Binding along a strand of a Lactococcus peptidase domain protein

How does a small protein hold on to a surface that mixes bare backbone, greasy side chains and positive charge? The backbone needs hydrogen-bond partners, the nonpolar groups need cover, and the lysines and arginines need water or an opposite charge. That is the problem posed by our target, a peptidase S24/S26A/S26B/S26C domain-containing protein from Lactococcus. All the structures and binding effects here are computed, and none has been measured.

The target sequence is: MMENEKEKTELRHIKISAIINASDEHEPDIKNEQVVGLEPLRGQELENGEYYFIKYQGKKMIRKIYFAENGLMLIRVNPKYPSEYYEFTEDKGKQLVVLAKINIHYKFNK

We start from this 63-residue minibinder: MSEKELEELLEEAKEVAKEVKEILGLDNVKIEEIPGYPVRLKITDLSSNNEGIKAFIVEVEEN

This is the structural model for those sequences.
Amino acid sequence: MMENEKEKTELRHIKISAIINASDEHEPDIKNEQVVGLEPLRGQELENGEYYFIKYQGKKMIRKIYFAENGLMLIRVNPKYPSEYYEFTEDKGKQLVVLAKINIHYKFNK
Amino acid sequence: MSEKELEELLEEAKEVAKEVKEILGLDNVKIEEIPGYPVRLKITDLSSNNEGIKAFIVEVEEN
Repeated sequence: MMENEKEKTELRHIKISAIINASDEHEPDIKNEQVVGLEPLRGQELENGEYYFIKYQGKKMIRKIYFAENGLMLIRVNPKYPSEYYEFTEDKGKQLVVLAKINIHYKFNK
Repeated sequence: MSEKELEELLEEAKEVAKEVKEILGLDNVKIEEIPGYPVRLKITDLSSNNEGIKAFIVEVEEN
């Protein structure tokens, strides 16, 4: 018997619900060791001035994003860290990928 | 909790971690269970491909 029925009847949902932040890059908004929520985009457009979980330059990271003329400003809110500019590109290997929206007000209780 | 129920929970956690590794493109992870209801997993990426991220929290939800 084929096992396709078992796969089709599986009803659990796996949700990557949060990230544990490990830096002071976003202080005072996000503290070191603070848990922040992940929200799926579900086709929604980026919102100016919101936090996102992204993949860029081969690494996954949290950035506050602002729109710019031909790209995005990638902000680490702690002023010790420089702003970064991402210029839109047709080179898919260099593209920034937005993975989820960050909810900095997420409540994580043990 | 019976031994059978515990074994089923452990197998579920392994399957969840495998799926998370695939979704996030992780090569090597540490998995820790967070006690409570619902059961949660803390998944630490050991490969250093993350900037400023210690771990991911994963929940299993039933429809």

In the starting model, the binder's third strand pairs with the target strand running from His13 to Ile20. The binder's first helix covers target Ile14 and Ile16, and a binder loop bonds to the backbone of target Lys60. We compare each variant with the baseline, the best design so far.

1. The K54R/E59K change seems to do nothing to predicted binding. Just before the binder's third strand, Arg54 keeps the lysine's backbone bond to target Ile20 and its salt bridge to target Glu33. Within the strand, Lys59 gives up a hydrogen bond to target Ser17 but stays paired with target Lys15. Preserved backbone pairing may explain the tolerance, and the baseline stands.

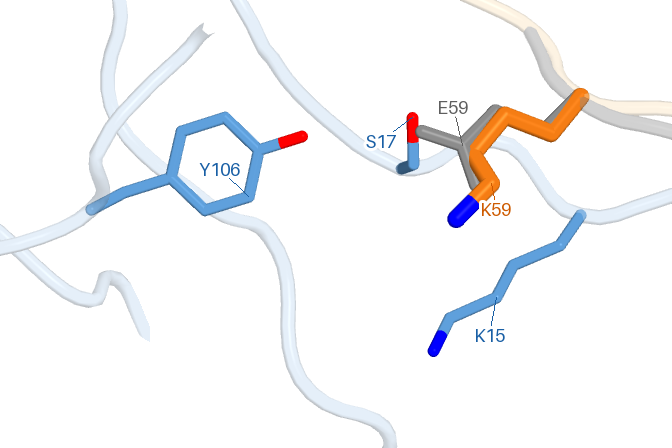
E59K is shown near target Lys15, Ser17 and Tyr106, with the old side chain gray, the new one orange and target residues blue. Dashes in these pictures mark polar contacts in a single prediction; the description keeps to bonds found in a majority of the models.

2. As for G25M/N49D, the binder ends up binding better in the model. In the loop after the first helix, Gly25 hardly reaches the target, whereas Met25 lies against target Lys55 and Leu99 and hydrogen-bonds to target Lys60 through backbone. In another loop, Asp49 keeps the asparagine's backbone bond to that lysine and adds a salt bridge. Both new packing and charge pairing could help, and we cannot separate them. This variant becomes the baseline.

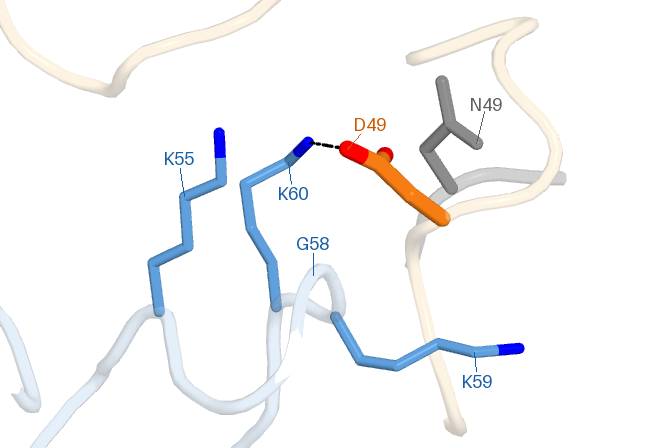
N49D is shown with target Lys55, Gly58, Lys59 and Lys60.

3. M25F is expected to weaken binding. The ring only grazes target Lys55, Lys60 and Leu99, where methionine made firm contacts, and binder Ile23 and Leu24 lose packing too. A flexible chain probably settles here in a way a rigid ring cannot. We keep Met25.

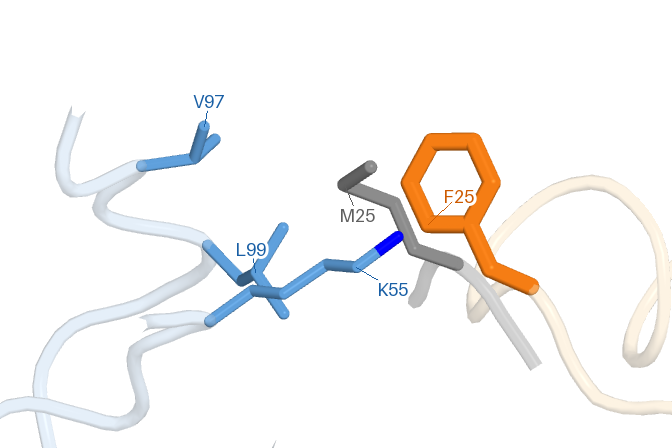
M25F is shown with target Lys55, Val97 and Leu99.

4. With I57F, the predicted affinity of the binder for the target rises. This strand position keeps its backbone bond to target Ala18 and its packing against target Ile20 and Phe108, but loses other contacts, including its bonds to target Ser17. Meanwhile, binder Leu9 and Glu12 pick up target His13. An aromatic ring may suit those nonpolar neighbors, though the contacts alone do not explain the gain. Phe57 joins the baseline.

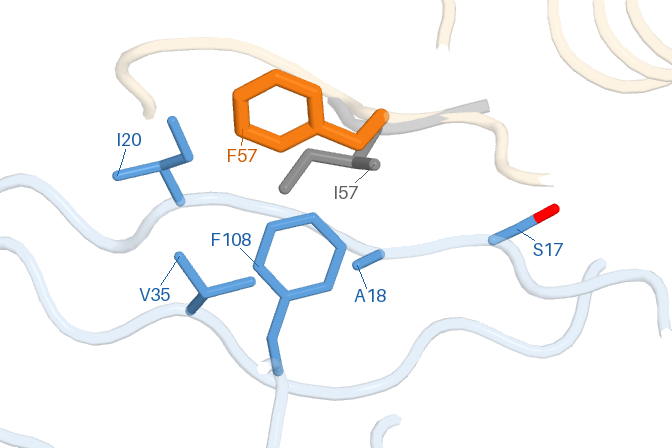
I57F is shown with target Ser17, Ala18, Ile20, Val35 and Phe108.

5. If M25Y/R40V is tested, it should come out far behind the baseline in predicted binding. Tyr25 loses methionine's hold on target Leu99 and Lys60. On the binder's second strand, Val40 touches target Lys110, where arginine lay against target Phe108. The tyrosine echoes the poor fit of phenylalanine, but either edit could contribute, and we keep neither.

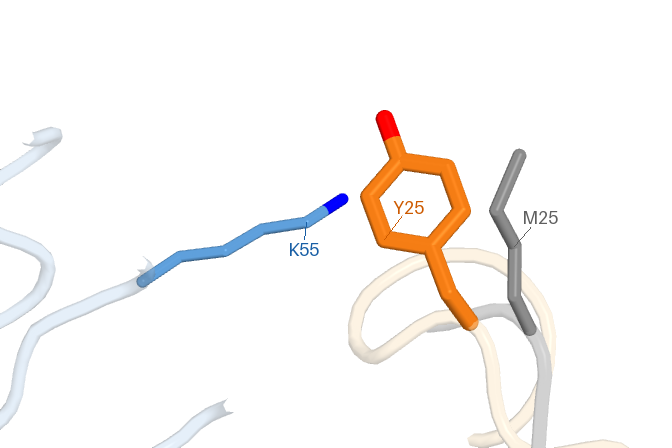
M25Y is shown beside target Lys55, with the old binder laid onto the new pose.

6. The I23L/E51Q change seems to hurt predicted binding badly. In the binder's helix, Ile23 rests on target Pro40 and Arg42, and leucine, branching farther out, makes only glancing contact. In the loop, Gln51 keeps its backbone bond to target Lys60 but trades target Lys59 for target Glu25 and Met61. Lost helix packing is a plausible cause, although it is not isolated. Both edits are dropped.

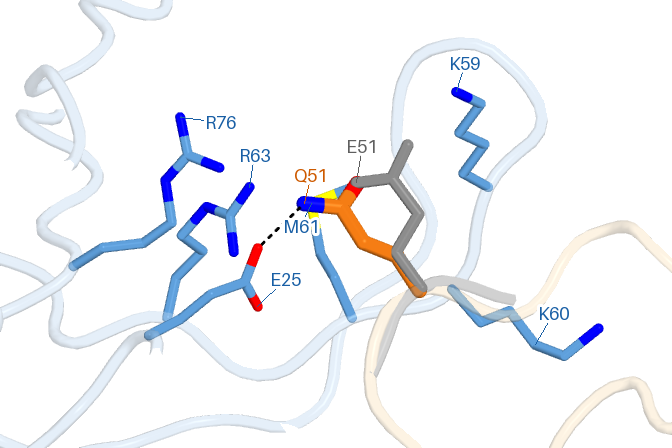
E51Q is shown with target Glu25, Lys59, Lys60, Met61, Arg63 and Arg76.

7. As for E12L/E51Y, the modelled binder ends up binding much worse. Leu12, in the helix, cannot make glutamate's hydrogen bond to target His13 and only brushes target Arg12. Tyr51 preserves the contacts with target Lys59 and Lys60. Elsewhere, binder Glu19 loses its salt bridge to target Arg42. These changes do not settle which edit is responsible, and the baseline holds.

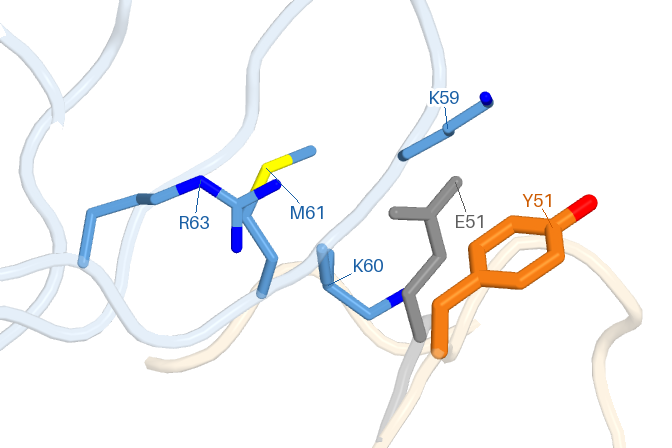
E51Y is shown with target Lys59, Lys60, Met61 and Arg63.

8. M1P/A55I is expected to improve binding. Neither residue at the binder's N-terminus makes a steady target contact. In the strand, Ala55 bonds to the backbone of target Ile20, whereas Ile55 bonds to target Ile19 and packs against it. The pose shifts, and binder Glu12 now forms a salt bridge with target Arg12. Isoleucine favors strands and offers more nonpolar surface, making it the likelier contributor, though it is not tried alone. Both edits enter the baseline.

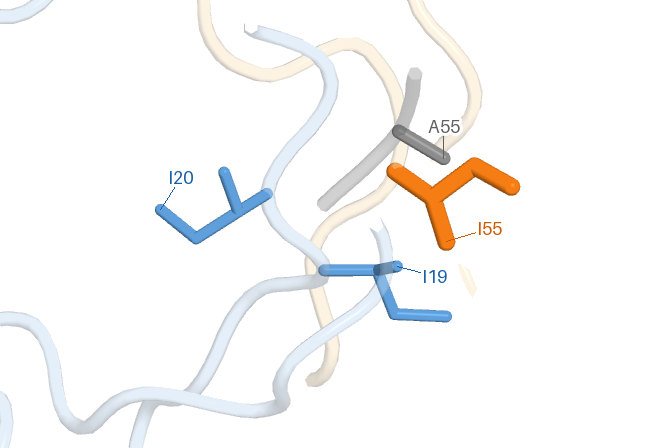
A55I is shown with target Ile19 and Ile20.

9. With L24E/E59D, predicted affinity falls steeply. In the baseline, binder Leu24 lies against target Leu99, and binder Glu59 pairs with and packs against target Lys15. The variant has no reliable pose, so we cannot read its contacts. Putting a charge against leucine could be costly, as could aspartate's poor fit to strands. We discard both edits.

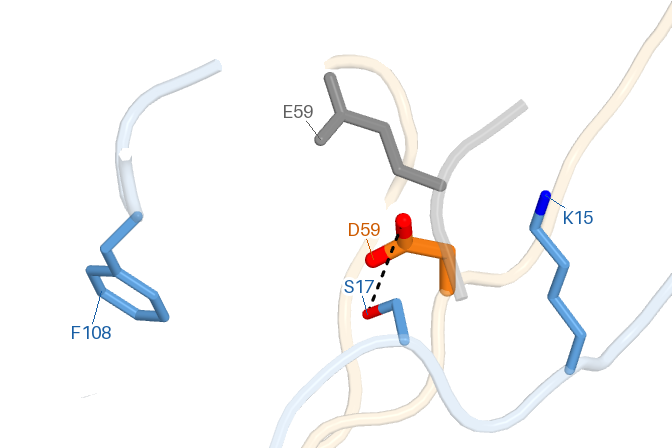
E59D is shown with target Lys15, Ser17 and Phe108.

10. If F57Y/E61K is tested, the prediction puts it level with the baseline. Tyr57 does what phenylalanine does in the shifted pose, bonding to the backbone of target Ser17 and covering target Ile19. Farther along the strand, Lys61 keeps its contacts with target His13, despite bringing a like charge near target Lys15. The unchanged pairing probably matters more than that charge. Neither edit is retained.

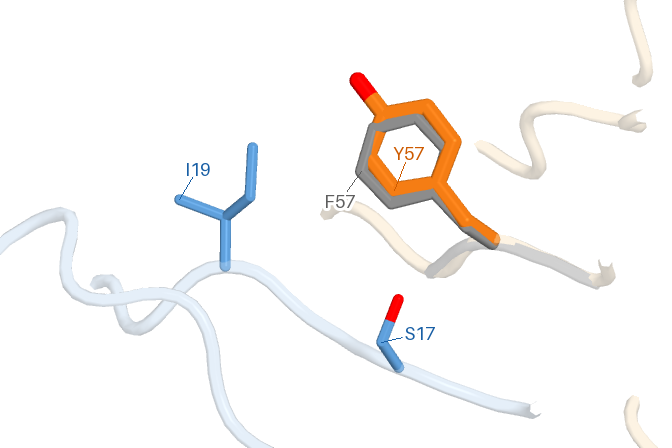
F57Y is shown with target Ser17 and Ile19.

11. The E51L/E61Q change seems to leave modelled binding untouched. Leu51 loses a salt bridge to target Lys59, but still packs there and bonds to the backbone of target Lys60. Gln61 keeps both contacts with target His13. Neither acid appears essential in this pose, and the baseline stays.

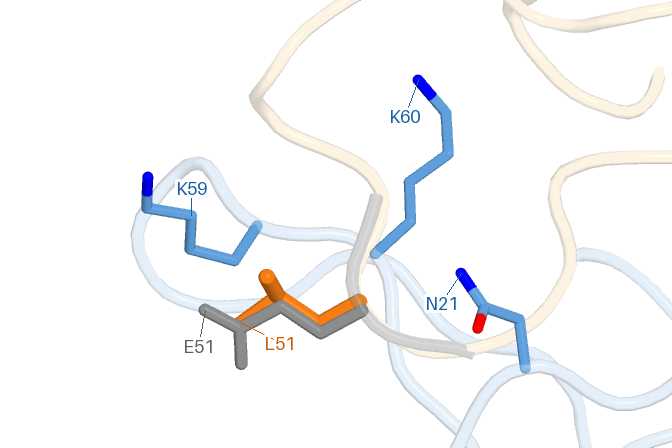
E51L is shown with target Asn21, Lys59 and Lys60.

12. As for E19D, the binder ends up binding about as well as before, by computation. The shorter acid on the helix scarcely reaches target Arg42, so the salt bridge goes. This single edit suggests that the bridge contributes little, perhaps because water competes for both charges. We stay with Glu19.

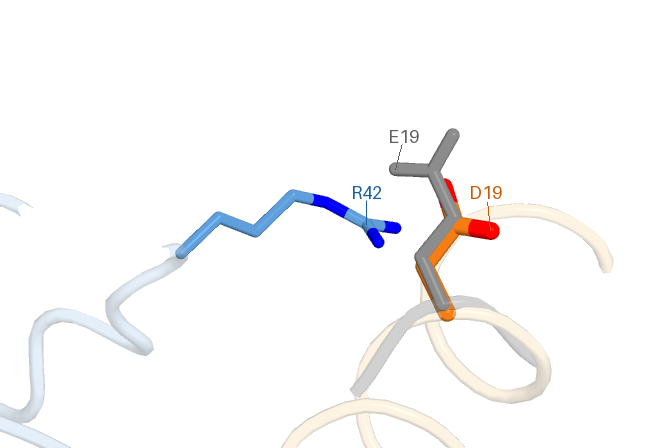
E19D is shown beside target Arg42.

13. I55T/F57Y is expected to leave binding as is. Both strand residues still pack against target Ile19 and keep their backbone bonds, to target Ile19 and Ser17 respectively. Threonine branches like isoleucine, and tyrosine retains the ring, so shape may count for more than the added hydroxyls. The baseline is unchanged.

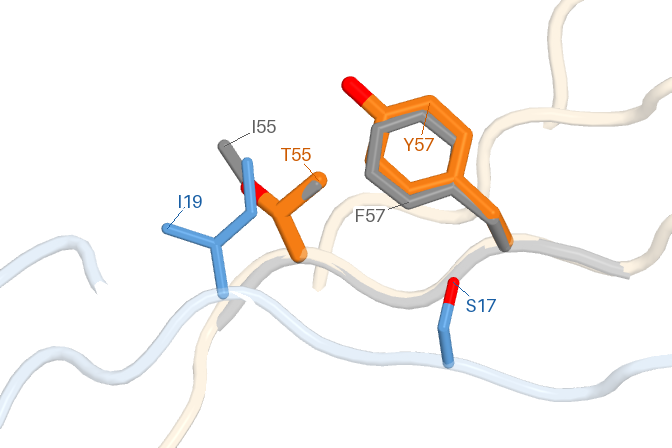
I55T and F57Y are shown with target Ser17 and Ile19.

14. With E19I/F56Y, the computed affinity stays where it was. Binder Ile19 makes no steady target contact, again suggesting that the bridge to target Arg42 is dispensable. In the strand, Tyr56 loses target Ala18 but stays against target Leu38 and Phe53, so the ring apparently still does its main job. We carry neither edit forward.

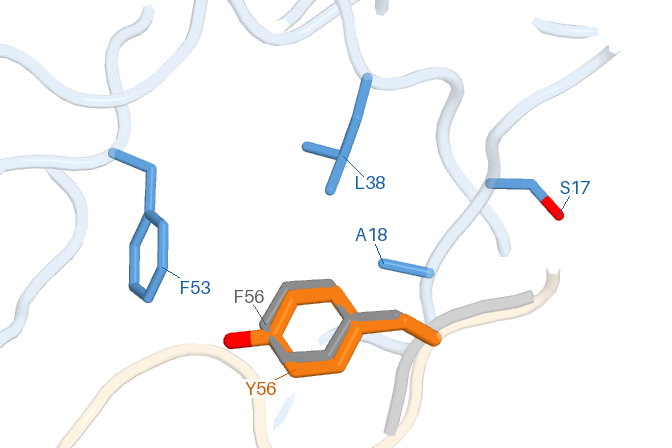
F56Y is shown with target Ser17, Ala18, Leu38 and Phe53.

15. If D49E/E59R is tested, it is predicted to trail the baseline by a wide margin. Glu49 keeps the loop's backbone bond to target Lys60. Arg59 stays paired with target Lys15, but stops packing on it and bonds to the backbone of target Phe108. Binder Asn63 also loses target Arg12. The end of the strand may be disturbed, but charge alone is a doubtful explanation, since lysine at 59 is tolerated in the starting pose. We keep the baseline.

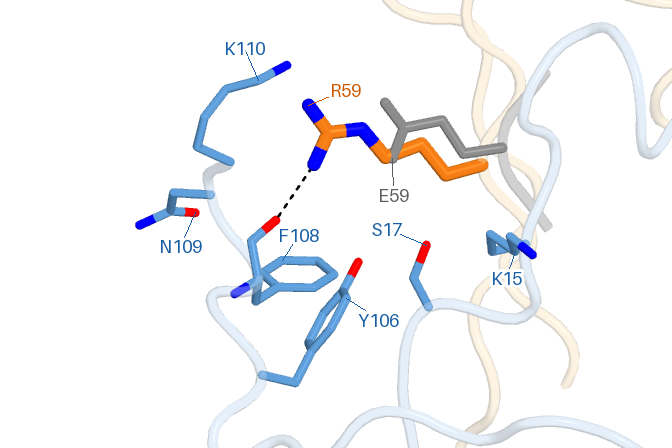
E59R is shown with target Lys15, Ser17, Tyr106, Phe108, Asn109 and Lys110.

16. The E12L/K54G change seems to make no difference to predicted binding. Leu12 loses the salt bridge to target Arg12 but still packs against it. Binder Lys54 has little target contact in this pose, so glycine removes little. E12L is therefore tolerable here, although the different pose prevents us from clearing it in variant 7. Neither edit is adopted.

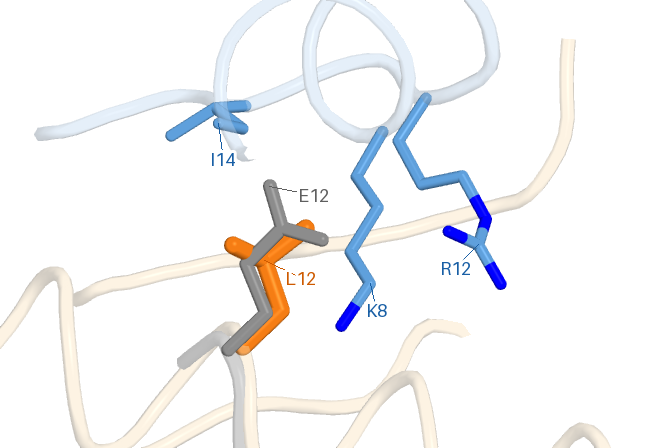
E12L is shown with target Lys8, Arg12 and Ile14.

17. As for L9K/L24K, the binder is predicted to end up binding far worse. These edits replace helix leucines that pack against target Arg12 and Leu99 respectively, and no trustworthy pose emerges. Lysine at 9 could repel the arginine, while lysine at 24 would put charge on a nonpolar patch. Both charged replacements at 24 accompany a lost pose, though each has a partner edit. The leucines stay.

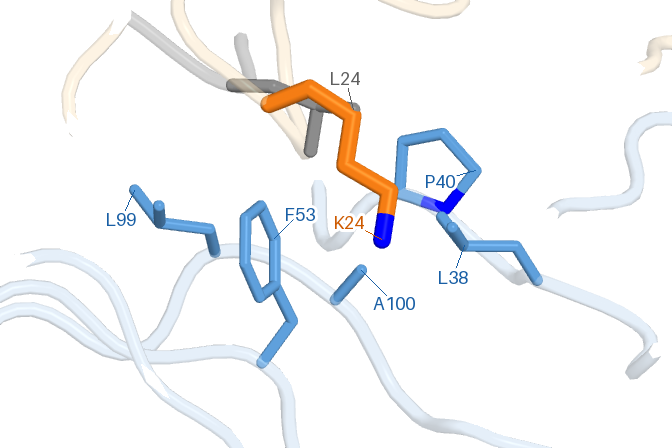
L24K is shown with target Leu38, Pro40, Phe53, Leu99 and Ala100, with the variant laid onto the earlier design's pose.

18. E51N/N63M is expected to leave binding about the same. Asn51 lets go of target Lys59 but keeps its backbone bond to target Lys60. At the binder's C-terminus, Met63 loses hydrogen bonds to the backbone of target Glu10 and Arg12, yet keeps its packing and its pairing with target Leu11. The retained contacts appear sufficient, and the baseline remains.

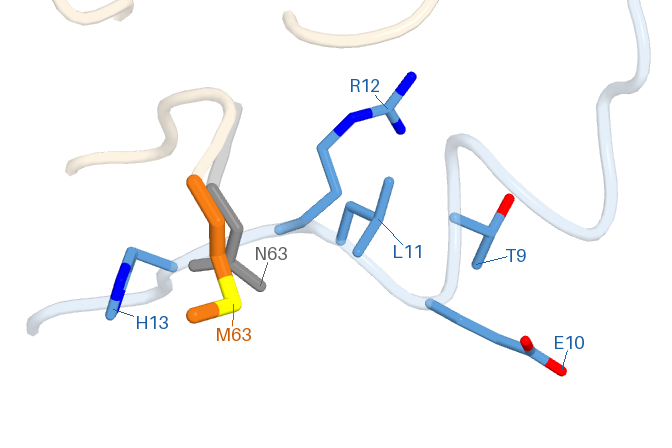
N63M is shown with target Thr9, Glu10, Leu11, Arg12 and His13.

19. With L26Y/K54L, the modelled affinity drops sharply. Tyr26 packs against target Lys60 as leucine does, and Leu54, like lysine, hardly meets the target. Nearby, however, binder Asp49 loses its backbone bond to target Lys60, and binder Asn50 and Glu51 lose contacts too. The larger ring may displace that loop, but we cannot rule out Leu54. Both edits are set aside.

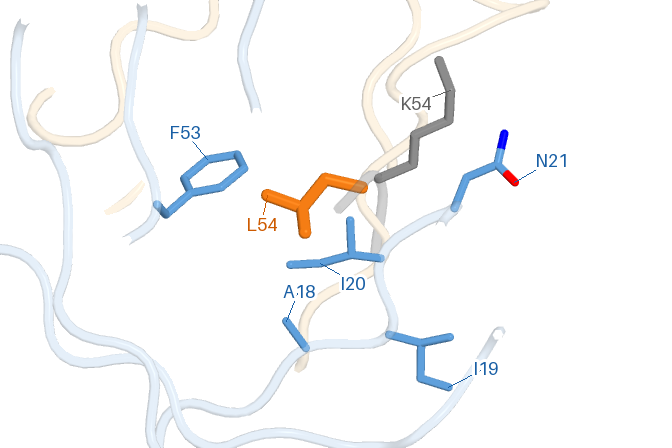
K54L is shown with target Ala18, Ile19, Ile20, Asn21 and Phe53.

The best design overall is variant 8, carrying M1P/G25M/N49D/A55I/I57F. It has a confidently modelled interface and is predicted to bind far better than the start.

Its sequence is: PSEKELEELLEEAKEVAKEVKEILMLDNVKIEEIPGYPVRLKITDLSSDNEGIKIFFVEVEEN

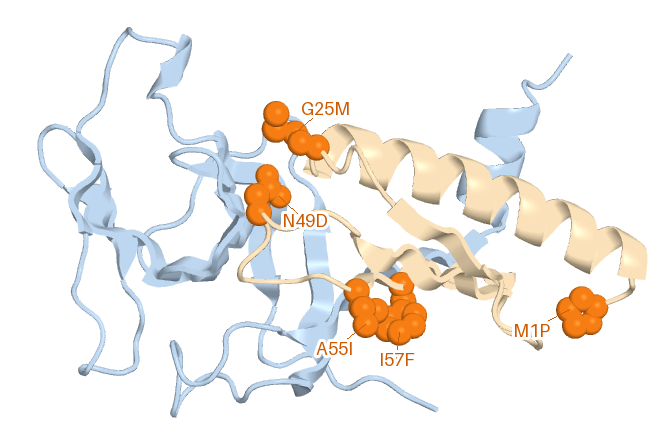
The final complex is shown with the target pale blue, the binder pale orange, and side chains that differ from the start as orange spheres.

So what does this target want? The predictions favor a binder strand whose positions 55, 57, 59 and 61 pair with target Ile19, Ser17, Lys15 and His13. They favor a beta-branched side chain at binder position 55 and a ring at 57 over target Ile19, with another ring at 56 against target Leu38 and Phe53. Beside that strand, the binder's Val16, Val20, Ile23, Leu24 and flexible Met25 cover the nonpolar surface around target Ile14, Ile16, Pro40 and Leu99. Binder positions 49 and 51 hold the backbone of target Lys60.

In the final pose, the salt bridges from binder positions 12, 19 and 51 each appear dispensable. The clearest thing to avoid is a ring at binder position 25. With less certainty, because the edits come in pairs, the predictions also argue against charge at 24, lysine at 9, leucine at 23, tyrosine at 26, and aspartate or arginine at 59.